User: The target is rhodanese from Pseudomonadota, possibly a single domain of it: MPEDAWAMTNAGKAVLVDVRTAEERKFVGHVSGSAHVSWMFGASMVRNPRFLRELEATVAKDSLILLICRSGRRSAAAVEFARQAGFAHIYNVIGGFEGDLDDLQQRGHRNGWRHAGLPWIQD

The starting nanobody, numbered sequentially along its chain, is: QVQLQESGGGLVQAGGSLRVSCAASGRTSRLKATAWFRQAPGKEREFLAAMMVNGSTYYGDSVRGRFTISRDYAKNSVDLQLDGLRPEDTAVYYCAARTRWYSSYRESDFDYWGQGTQVTVSS

A model of the two together, with the target as the first chain:
């Protein structure tokens, strides 16, 4: 849950890693102090073939790592992938940054980091 | 590479104050955290405080309410204000820095170290 992820990250007991695109991070907004390693690129959603190399270069492998994306789907896939590569303490942030779509195709009304009122910044 | 240089140590009376500074040079754009540790004679290095790249701060238990970490933008340094000093605060104070994200503040979590600055508190 985003609230638990914030509490651990704010206490310095977890590393929050944004796995969205650089454009999402800059223009939609992001959590200040989060690391960034893209899981996929562009509108065509091309998987980043260097994801694991970049993650290992960015975050200590034995750390408690929390992955966040837009709504939790990309970050869930990234968690599964990284666990198979030996990241033992890696977890998904359920609901992501923006949250799930509602019946009117709008985000932020059901769940997510911003829905929970947690701190974030944008360009 | 990154080089760290501490300054501001010295001899001070019990109850006094001192400010130690850490200047970083070299390839500093990749630093994720700068921290202060100390080592008293015969003791292990002890984490005191950390300044994250986003400005967040974290403190070790032993410095609760007495030490304050801050960034001096004019000097481009990370400073530690030492207030209410006691003889047991006598130690070499070390600046440390890292380029990866970690969920802890162990000595082994830091890649770059200064030479240290001696702080001596007389009774």
């Amino acid at each position: 849950m985003p609230e638990d992820a914030w509490a651990m990250t704010n206490a310095g007991k977890a590393v929050l890693v944004d796995v969205r695109t650089a454009e999402e991070r800059k223009f939609v907004g992001h959590v200040s102090g989060s690391a960034h390693v893209s899981w996929m690129f562009g509108a065509s959603m091309v998987r980043n073939p260097r994801f694991l190399r970049e993650l290992e270069a960015t975050v200590a492998k034995d750390s408690l790592i929390l992955l966040i994306c837009r709504s939790g789907r990309r970050s869930a896939a990234a968690v599964e992938f990284a666990r198979q590569a030996g990241f033992a303490h890696i977890y998904n942030v359920i609901g992501g940054f923006e949250g799930d779509l509602d019946d009117l195709q709008q985000r932020g009304h059901r769940n997510g980091w911003r829905h929970a009122g947690l701190p974030w910044i944008q360009d | 590479q990154v080089q760290l240089q501490e300054s501001g140590g010295g001899l001070v009376q019990a109850g006094g104050s001192l400010r130690v500074s850490c200047a970083a040079s070299g390839r500093t754009s990749r630093l994720k955290a700068t921290a202060w540790f100390r080592q008293a004679p015969g003791k292990e290095r002890e984490f005191l405080a950390a300044m994250m790249v986003n400005g967040s701060t974290y403190y070790g238990d032993s410095v609760r309410g007495r030490f304050t970490i801050s960034r001096d933008y004019a000097k481009n340094s990370v400073d530690l204000q030492l207030d209410g000093l006691r003889p047991e605060d006598t130690a070499v104070y070390y600046c440390a820095a890292r380029t990866r994200w970690y969920s802890s503040y162990r000595e082994s979590d830091f890649d770059y170290w200064g030479q240290g600055t001696q702080v001596t508190v007389s009774s």

Reply: All structures and outcomes discussed here are computed, not measured in an experiment.

User: The first trial makes R100K and W101T in the binder's CDR3. Arg100 hydrogen-bonds to the backbone of target Glu56 and touches Thr58. Trp101 lies against target Val15, Gly33, Ser34, Ala35, Thr58 and Val59, and forms backbone-to-backbone hydrogen bonds with Thr58 and Ala60. What happens?

Reply: The variant is a much poorer predicted binder, with no reliable placement on the target. Threonine probably covers too little of the patch under the tryptophan, though the two substitutions cannot be separated here.

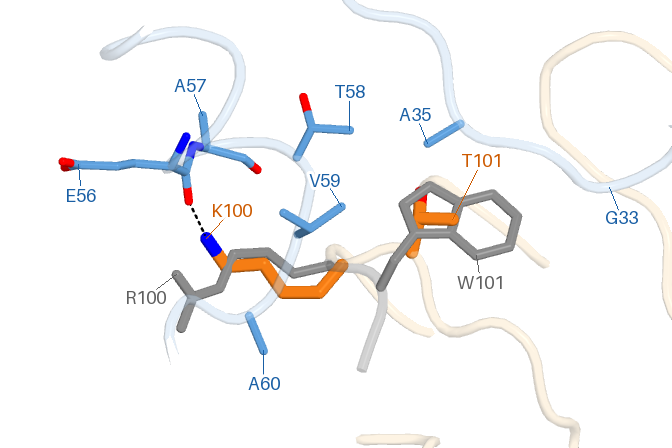
W101T and R100K near target Ala35, Glu56 and Thr58, with old side chains gray, new ones orange and target residues blue. The close-ups each come from a single predicted structure, whose polar contacts are dashed; the text counts only contacts that most of the models share.

User: Next come N54L and S103L. Asn54, in CDR2, rests on target Ser32 and Gly33. Ser103 touches target Ala14 and Ser63, bonds to Ser63 through its own backbone, and hydrogen-bonds to the backbone of Leu64.

Reply: Predicted affinity is far lower, and the binding mode is uncertain. Leucine cannot make serine's side-chain hydrogen bond and may crowd that site, but either change could be responsible.

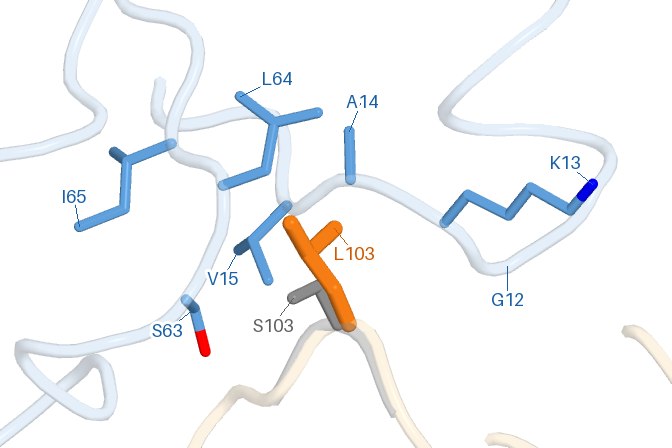
S103L, laid onto the parent's pose, near target Ala14, Ser63 and Leu64.

User: What about N54D alone, at that same contact with target Ser32 and Gly33?

Reply: It is predicted to weaken binding greatly, leaving no trustworthy pose. Aspartate is about the size of asparagine, so the likely problem is a negative charge close to the target's loop backbone.

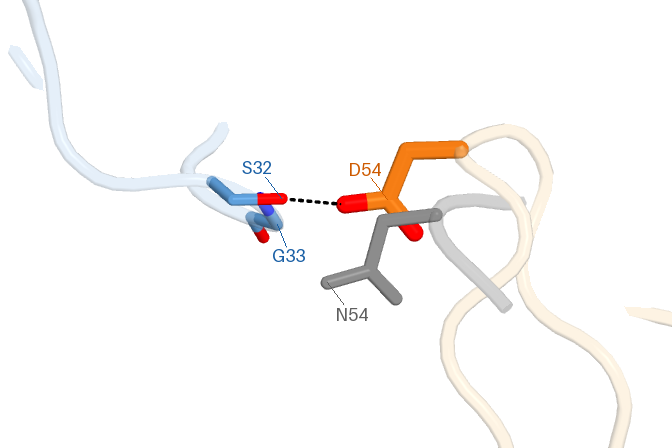
N54D beside target Ser32 and Gly33.

User: And W101Q alone, replacing the ring that spans target Val15, Ala35 and Val59?

Reply: Predicted affinity falls sharply, and no dependable complex emerges. A flexible, polar glutamine is probably a poor stand-in for a flat aromatic surface on this largely nonpolar patch. The starting design remains the parent.

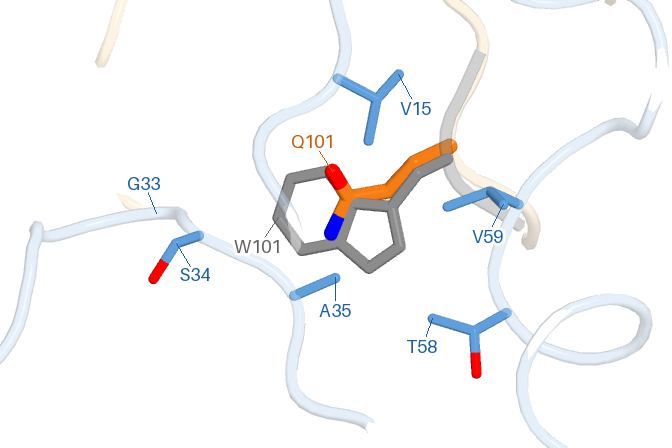
W101Q among target Val15, Ala35, Thr58 and Val59.

User: Now R100K is paired with W101Y, changing the arginine at target Glu56 and the tryptophan over Val15 and Ala35.

Reply: This is a better predicted binder and becomes the parent. Lys100 keeps the bond to the Glu56 backbone and touches target Ala57 as well as Thr58. Tyr101 retains Val15, Ala35, Thr58 and both backbone bonds, while giving up Gly33, Ser34 and Val59. An aromatic ring seems to preserve the essential packing, although neither substitution can claim the gain alone.

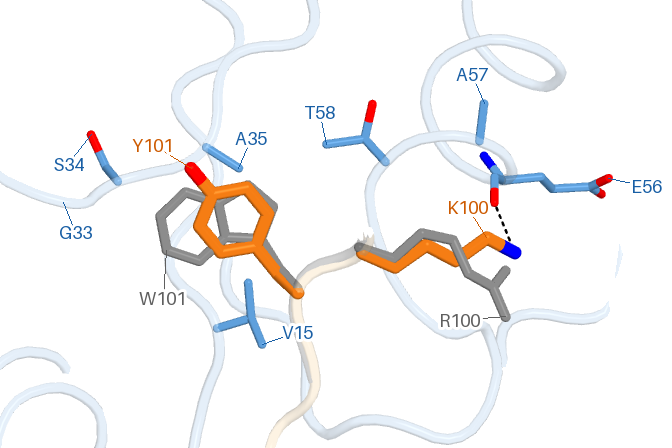
W101Y and R100K with target Val15, Ala35, Glu56 and Thr58.

User: How does S103A fare? In the new parent, Ser103 touches target Lys13, Ala14 and Ser63, with hydrogen bonds to Ser63 and Leu64.

Reply: It is predicted to diminish binding. Ala103 keeps the packing and its backbone bond to Ser63, but the bond to the Leu64 backbone disappears. That points to the serine hydroxyl as a useful part of the interface.

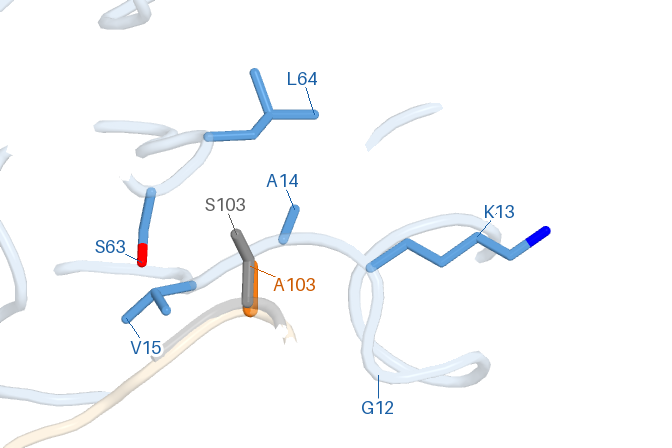
S103A next to target Lys13, Ala14, Ser63 and Leu64.

User: K100M replaces the lysine that bonds to the target's Glu56 backbone and lies along Ala57 and Thr58. Does that matter?

Reply: Predicted affinity is about the same, so the parent keeps Lys100. Methionine loses the hydrogen bond but rests on target Ala57, Thr58 and Val59, while binder Ser103 loses touch with Lys13. A long side chain against this helix end appears to be enough, even without a charge.

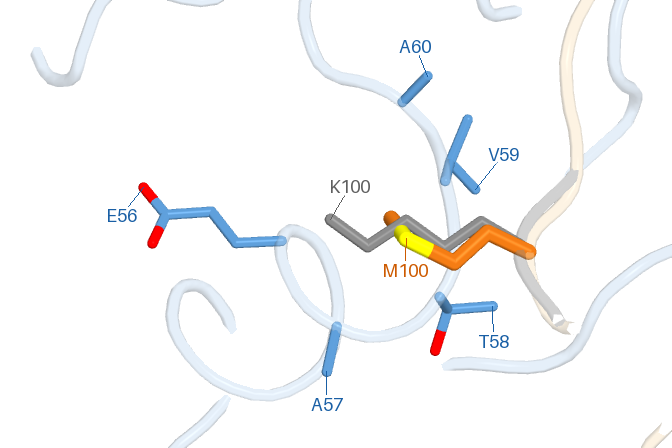
K100M along target Glu56, Ala57, Thr58 and Val59.

User: The next trial combines S103H and S104N. Ser103 sits between target Ala14 and Leu64, while Ser104 only grazes Gly12.

Reply: The pair is predicted to weaken binding severely, and the nanobody cannot be placed with confidence. Histidine may be too bulky for the serine's niche, though Asn104 could also disturb the loop.

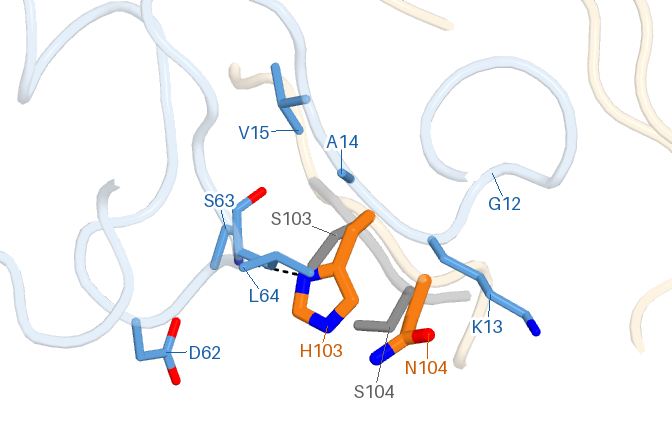
S103H and S104N near target Gly12, Ala14, Ser63 and Leu64.

User: What about Y58R with S103Y? Binder Tyr58, in CDR2, hydrogen-bonds to the backbones of target Thr9 and Asn10 and touches Asn10, Ala11 and Gly12. Ser103 holds its bond to Leu64.

Reply: That makes a far poorer predicted binder, without a settled pose. A large ring at 103 plausibly crowds the target loops, and the effect of Arg58 cannot be read separately.

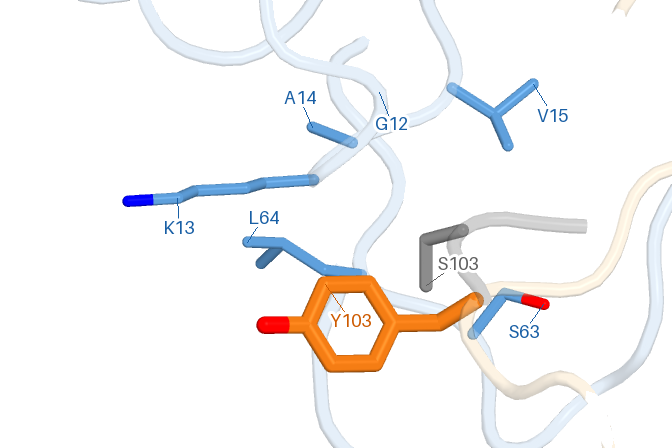
S103Y beside target Lys13, Ala14, Ser63 and Leu64.

User: Suppose those positions take Y58F and S103P instead, replacing the tyrosine at target Thr9 and Asn10 and the serine at Ser63 and Leu64.

Reply: Predicted affinity is much lower, with no credible docking. Both substitutions remove a hydroxyl, and proline also lacks a backbone NH and restricts the loop's shape. Any of these could contribute.

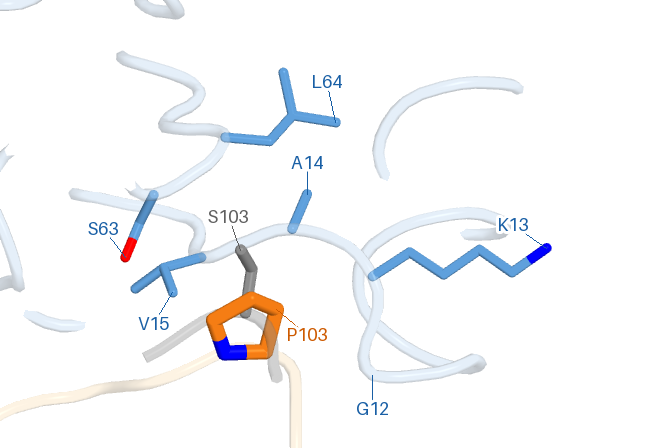
S103P near target Ala14, Ser63 and Leu64.

User: Next is N54H with S103L. In this parent, Asn54 hydrogen-bonds to target Ser32 and touches Gly33, and Ser103 still bonds to Ser63 and Leu64.

Reply: Together they are predicted to diminish binding greatly, and the arrangement of the complex is unclear. Both put larger side chains close to target loops, so crowding is a reasonable guess at either site.

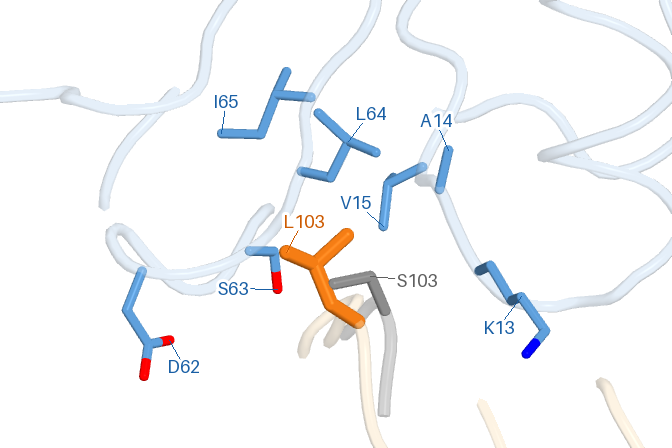
S103L, overlaid on the parent's pose, with target Ala14, Ser63 and Leu64.

User: And Y58F with K100T? Binder Tyr58 reaches target Thr9 and Asn10, while Lys100 runs along target Glu56, Ala57 and Thr58.

Reply: This is a much poorer predicted binder whose position is unresolved. Short, branched threonine probably cannot reach as lysine or methionine does, but the missing tyrosine hydroxyl may count too.

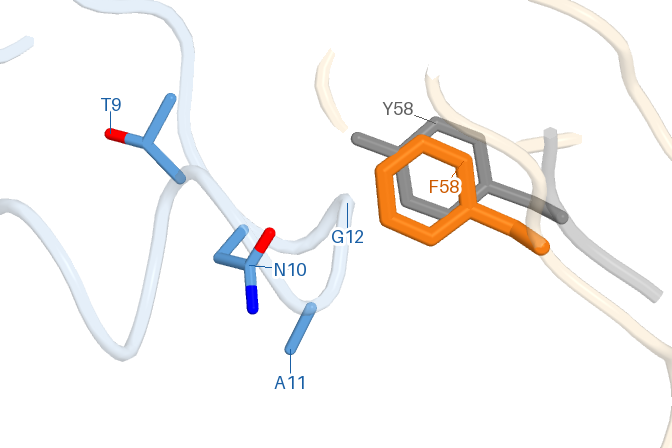
Y58F near target Thr9, Asn10, Ala11 and Gly12.

User: Farther along CDR3 come Y105G and R106T. Tyr105 just brushes target Gly12, and Arg106 forms a salt bridge with Asp62.

Reply: Predicted affinity drops steeply, and no convincing pose remains. Threonine cannot form the salt bridge, and glycine may loosen the loop. The trial does not show which matters more.

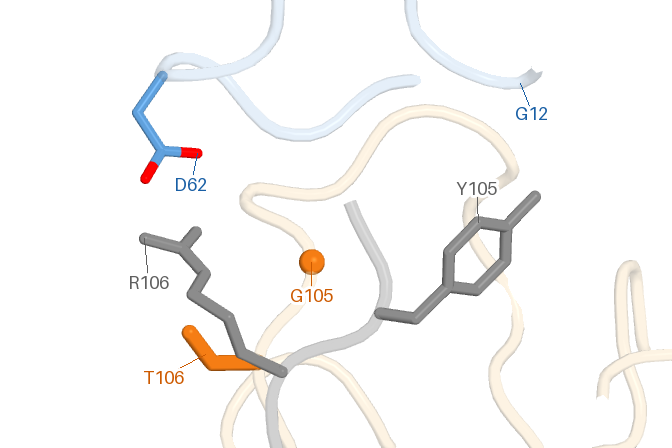
R106T and Y105G, laid onto the parent's pose, with target Gly12 and Asp62.

User: What does K100S do by itself, at the lysine's contact with target Glu56, Ala57 and Thr58?

Reply: It is predicted to weaken binding drastically, with no reliable model of the complex. Since uncharged methionine is tolerated, serine probably lacks the necessary length and packing surface.

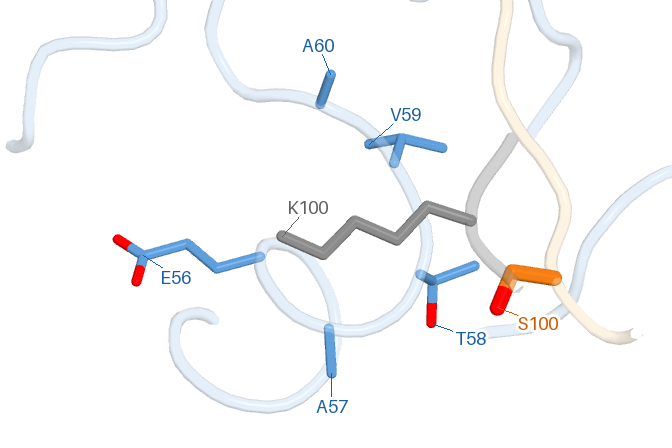
K100S beside target Glu56, Ala57 and Thr58.

User: N54G replaces the asparagine that bonds to target Ser32 and touches Gly33. How does that compare?

Reply: It is predicted to boost binding and is carried forward. Gly54 hardly meets those residues, but its neighbors engage: binder Val53 now rests on target Gly33, and binder Ser56 touches and hydrogen-bonds to Asn10. Meanwhile, binder Tyr58 loses its bond to Thr9 and its packing with Asn10 and Ala11. Glycine's small size and flexibility seem to let CDR2 settle differently.

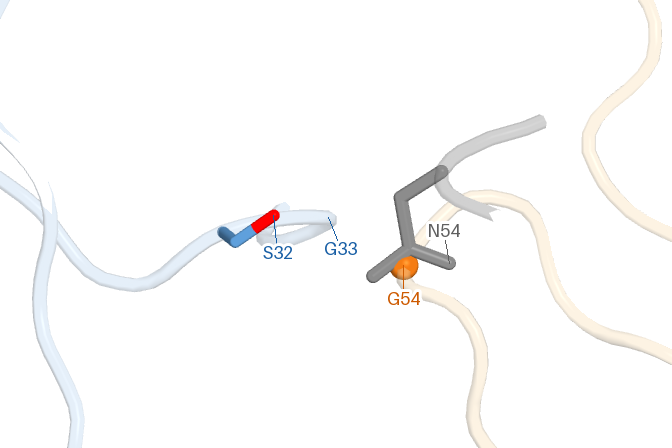
N54G next to target Ser32 and Gly33.

User: On that parent, what about S103G? Ser103 now touches target Ala14, Ser63 and Leu64, and hydrogen-bonds to the latter two.

Reply: Predicted affinity is far lower. Gly103 keeps only its backbone bond to Ser63. In CDR2, Val53 and Ser56 lose their new contacts, while Tyr58 returns to target Thr9 and Asn10. Without the serine's packing and hydroxyl, the whole nanobody may sit differently.

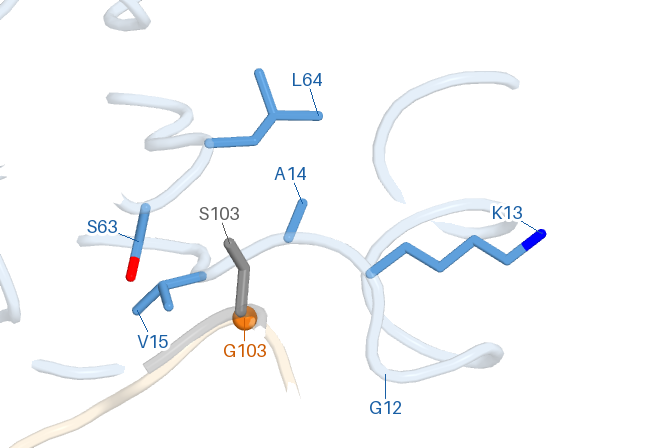
S103G near target Ala14, Ser63 and Leu64.

User: Next are Y101I and R106F. Tyr101 covers target Val15, Ser34, Ala35, Thr58 and Val59, and bonds to the backbones of Gly33, Thr58 and Ala60. Arg106 pairs with Asp62.

Reply: The result is a far poorer predicted binder that finds no clear pose. Isoleucine is nonpolar but lacks the flat ring, and phenylalanine cannot pair with a carboxylate. Either loss could explain it.

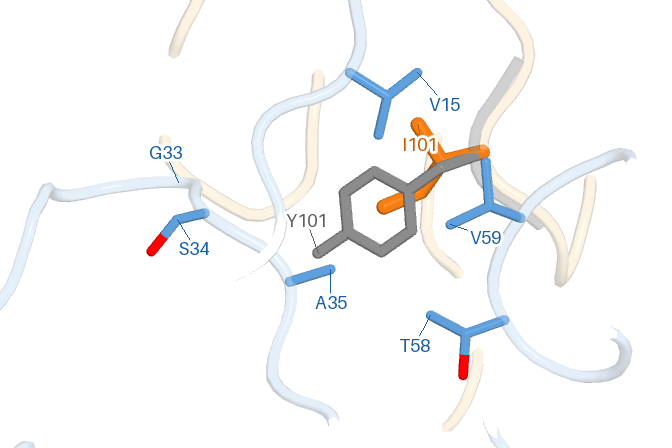
Y101I among target Val15, Ala35, Thr58 and Val59.

User: What about M52L with Y58V in CDR2? Met52 only skims target Gly12, and Tyr58 now leans on Lys13.

Reply: The pair is predicted to strengthen binding and is kept. Leu52 lightly touches target Thr9 and Gly12, and Val58 grazes Ala11 and Gly12. In CDR3, Tyr101 gains a hydrogen bond to the target's Ser34 backbone, and Ser103 regains Lys13. Less bulk in CDR2 may let CDR3 seat more snugly, but neither substitution is tested alone.

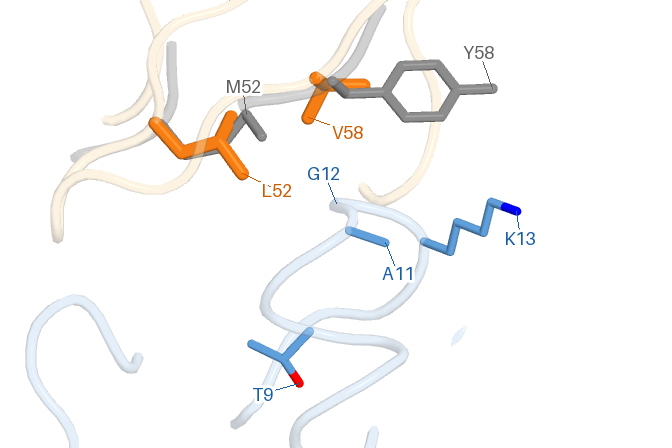
Y58V and M52L near target Thr9, Ala11, Gly12 and Lys13.

User: Which design comes out best overall?

Reply: The one carrying M52L, N54G, Y58V, R100K and W101Y. It is a far better predicted binder than the start, and its interface is modelled with confidence. Its sequence is: QVQLQESGGGLVQAGGSLRVSCAASGRTSRLKATAWFRQAPGKEREFLAAMLVGGSTVYGDSVRGRFTISRDYAKNSVDLQLDGLRPEDTAVYYCAARTKYYSSYRESDFDYWGQGTQVTVSS

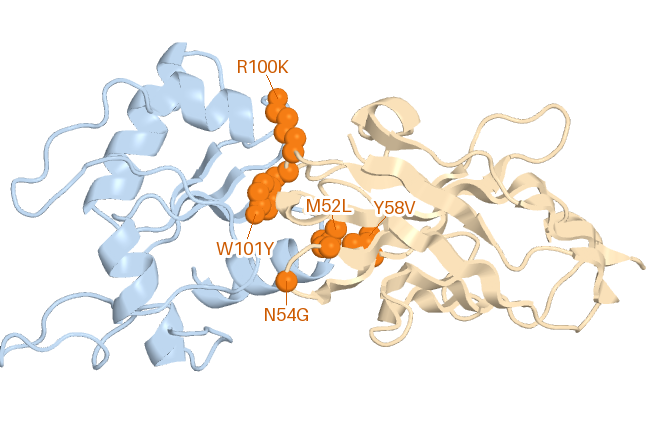
The whole final complex, with the target pale blue, the binder pale orange and side chains that differ from the start as orange spheres.

User: So what does this target want from a binder?

Reply: The predictions favor an interface carried by CDR3. Position 101 wants an aromatic ring over target Val15, Ala35, Thr58 and Val59, with its backbone bonded to Thr58 and Ala60. Tyrosine there can also bond to the Gly33 and Ser34 backbones. Position 100 wants a long side chain, such as lysine, arginine or methionine, along the helix end at target Thr58. Position 103 favors serine, which fits beside target Ala14 and Ser63 and bonds to Leu64.

Arg106, paired with target Asp62, is worth keeping, although it is never changed alone. In the final design, binder Tyr102 also rests on target Ala60, and Tyr105 bonds to the Gly12 backbone.

In CDR2, the predictions favor glycine at 54, with binder Val53 on target Gly33 and Ser56 bonded to Asn10, plus leucine at 52 and valine at 58 as a pair. They argue against aspartate at 54, a short side chain at 100, a nonaromatic residue at 101, and alanine or glycine at 103. Larger residues and proline at 103 also look unfavorable, though they appear only alongside other substitutions.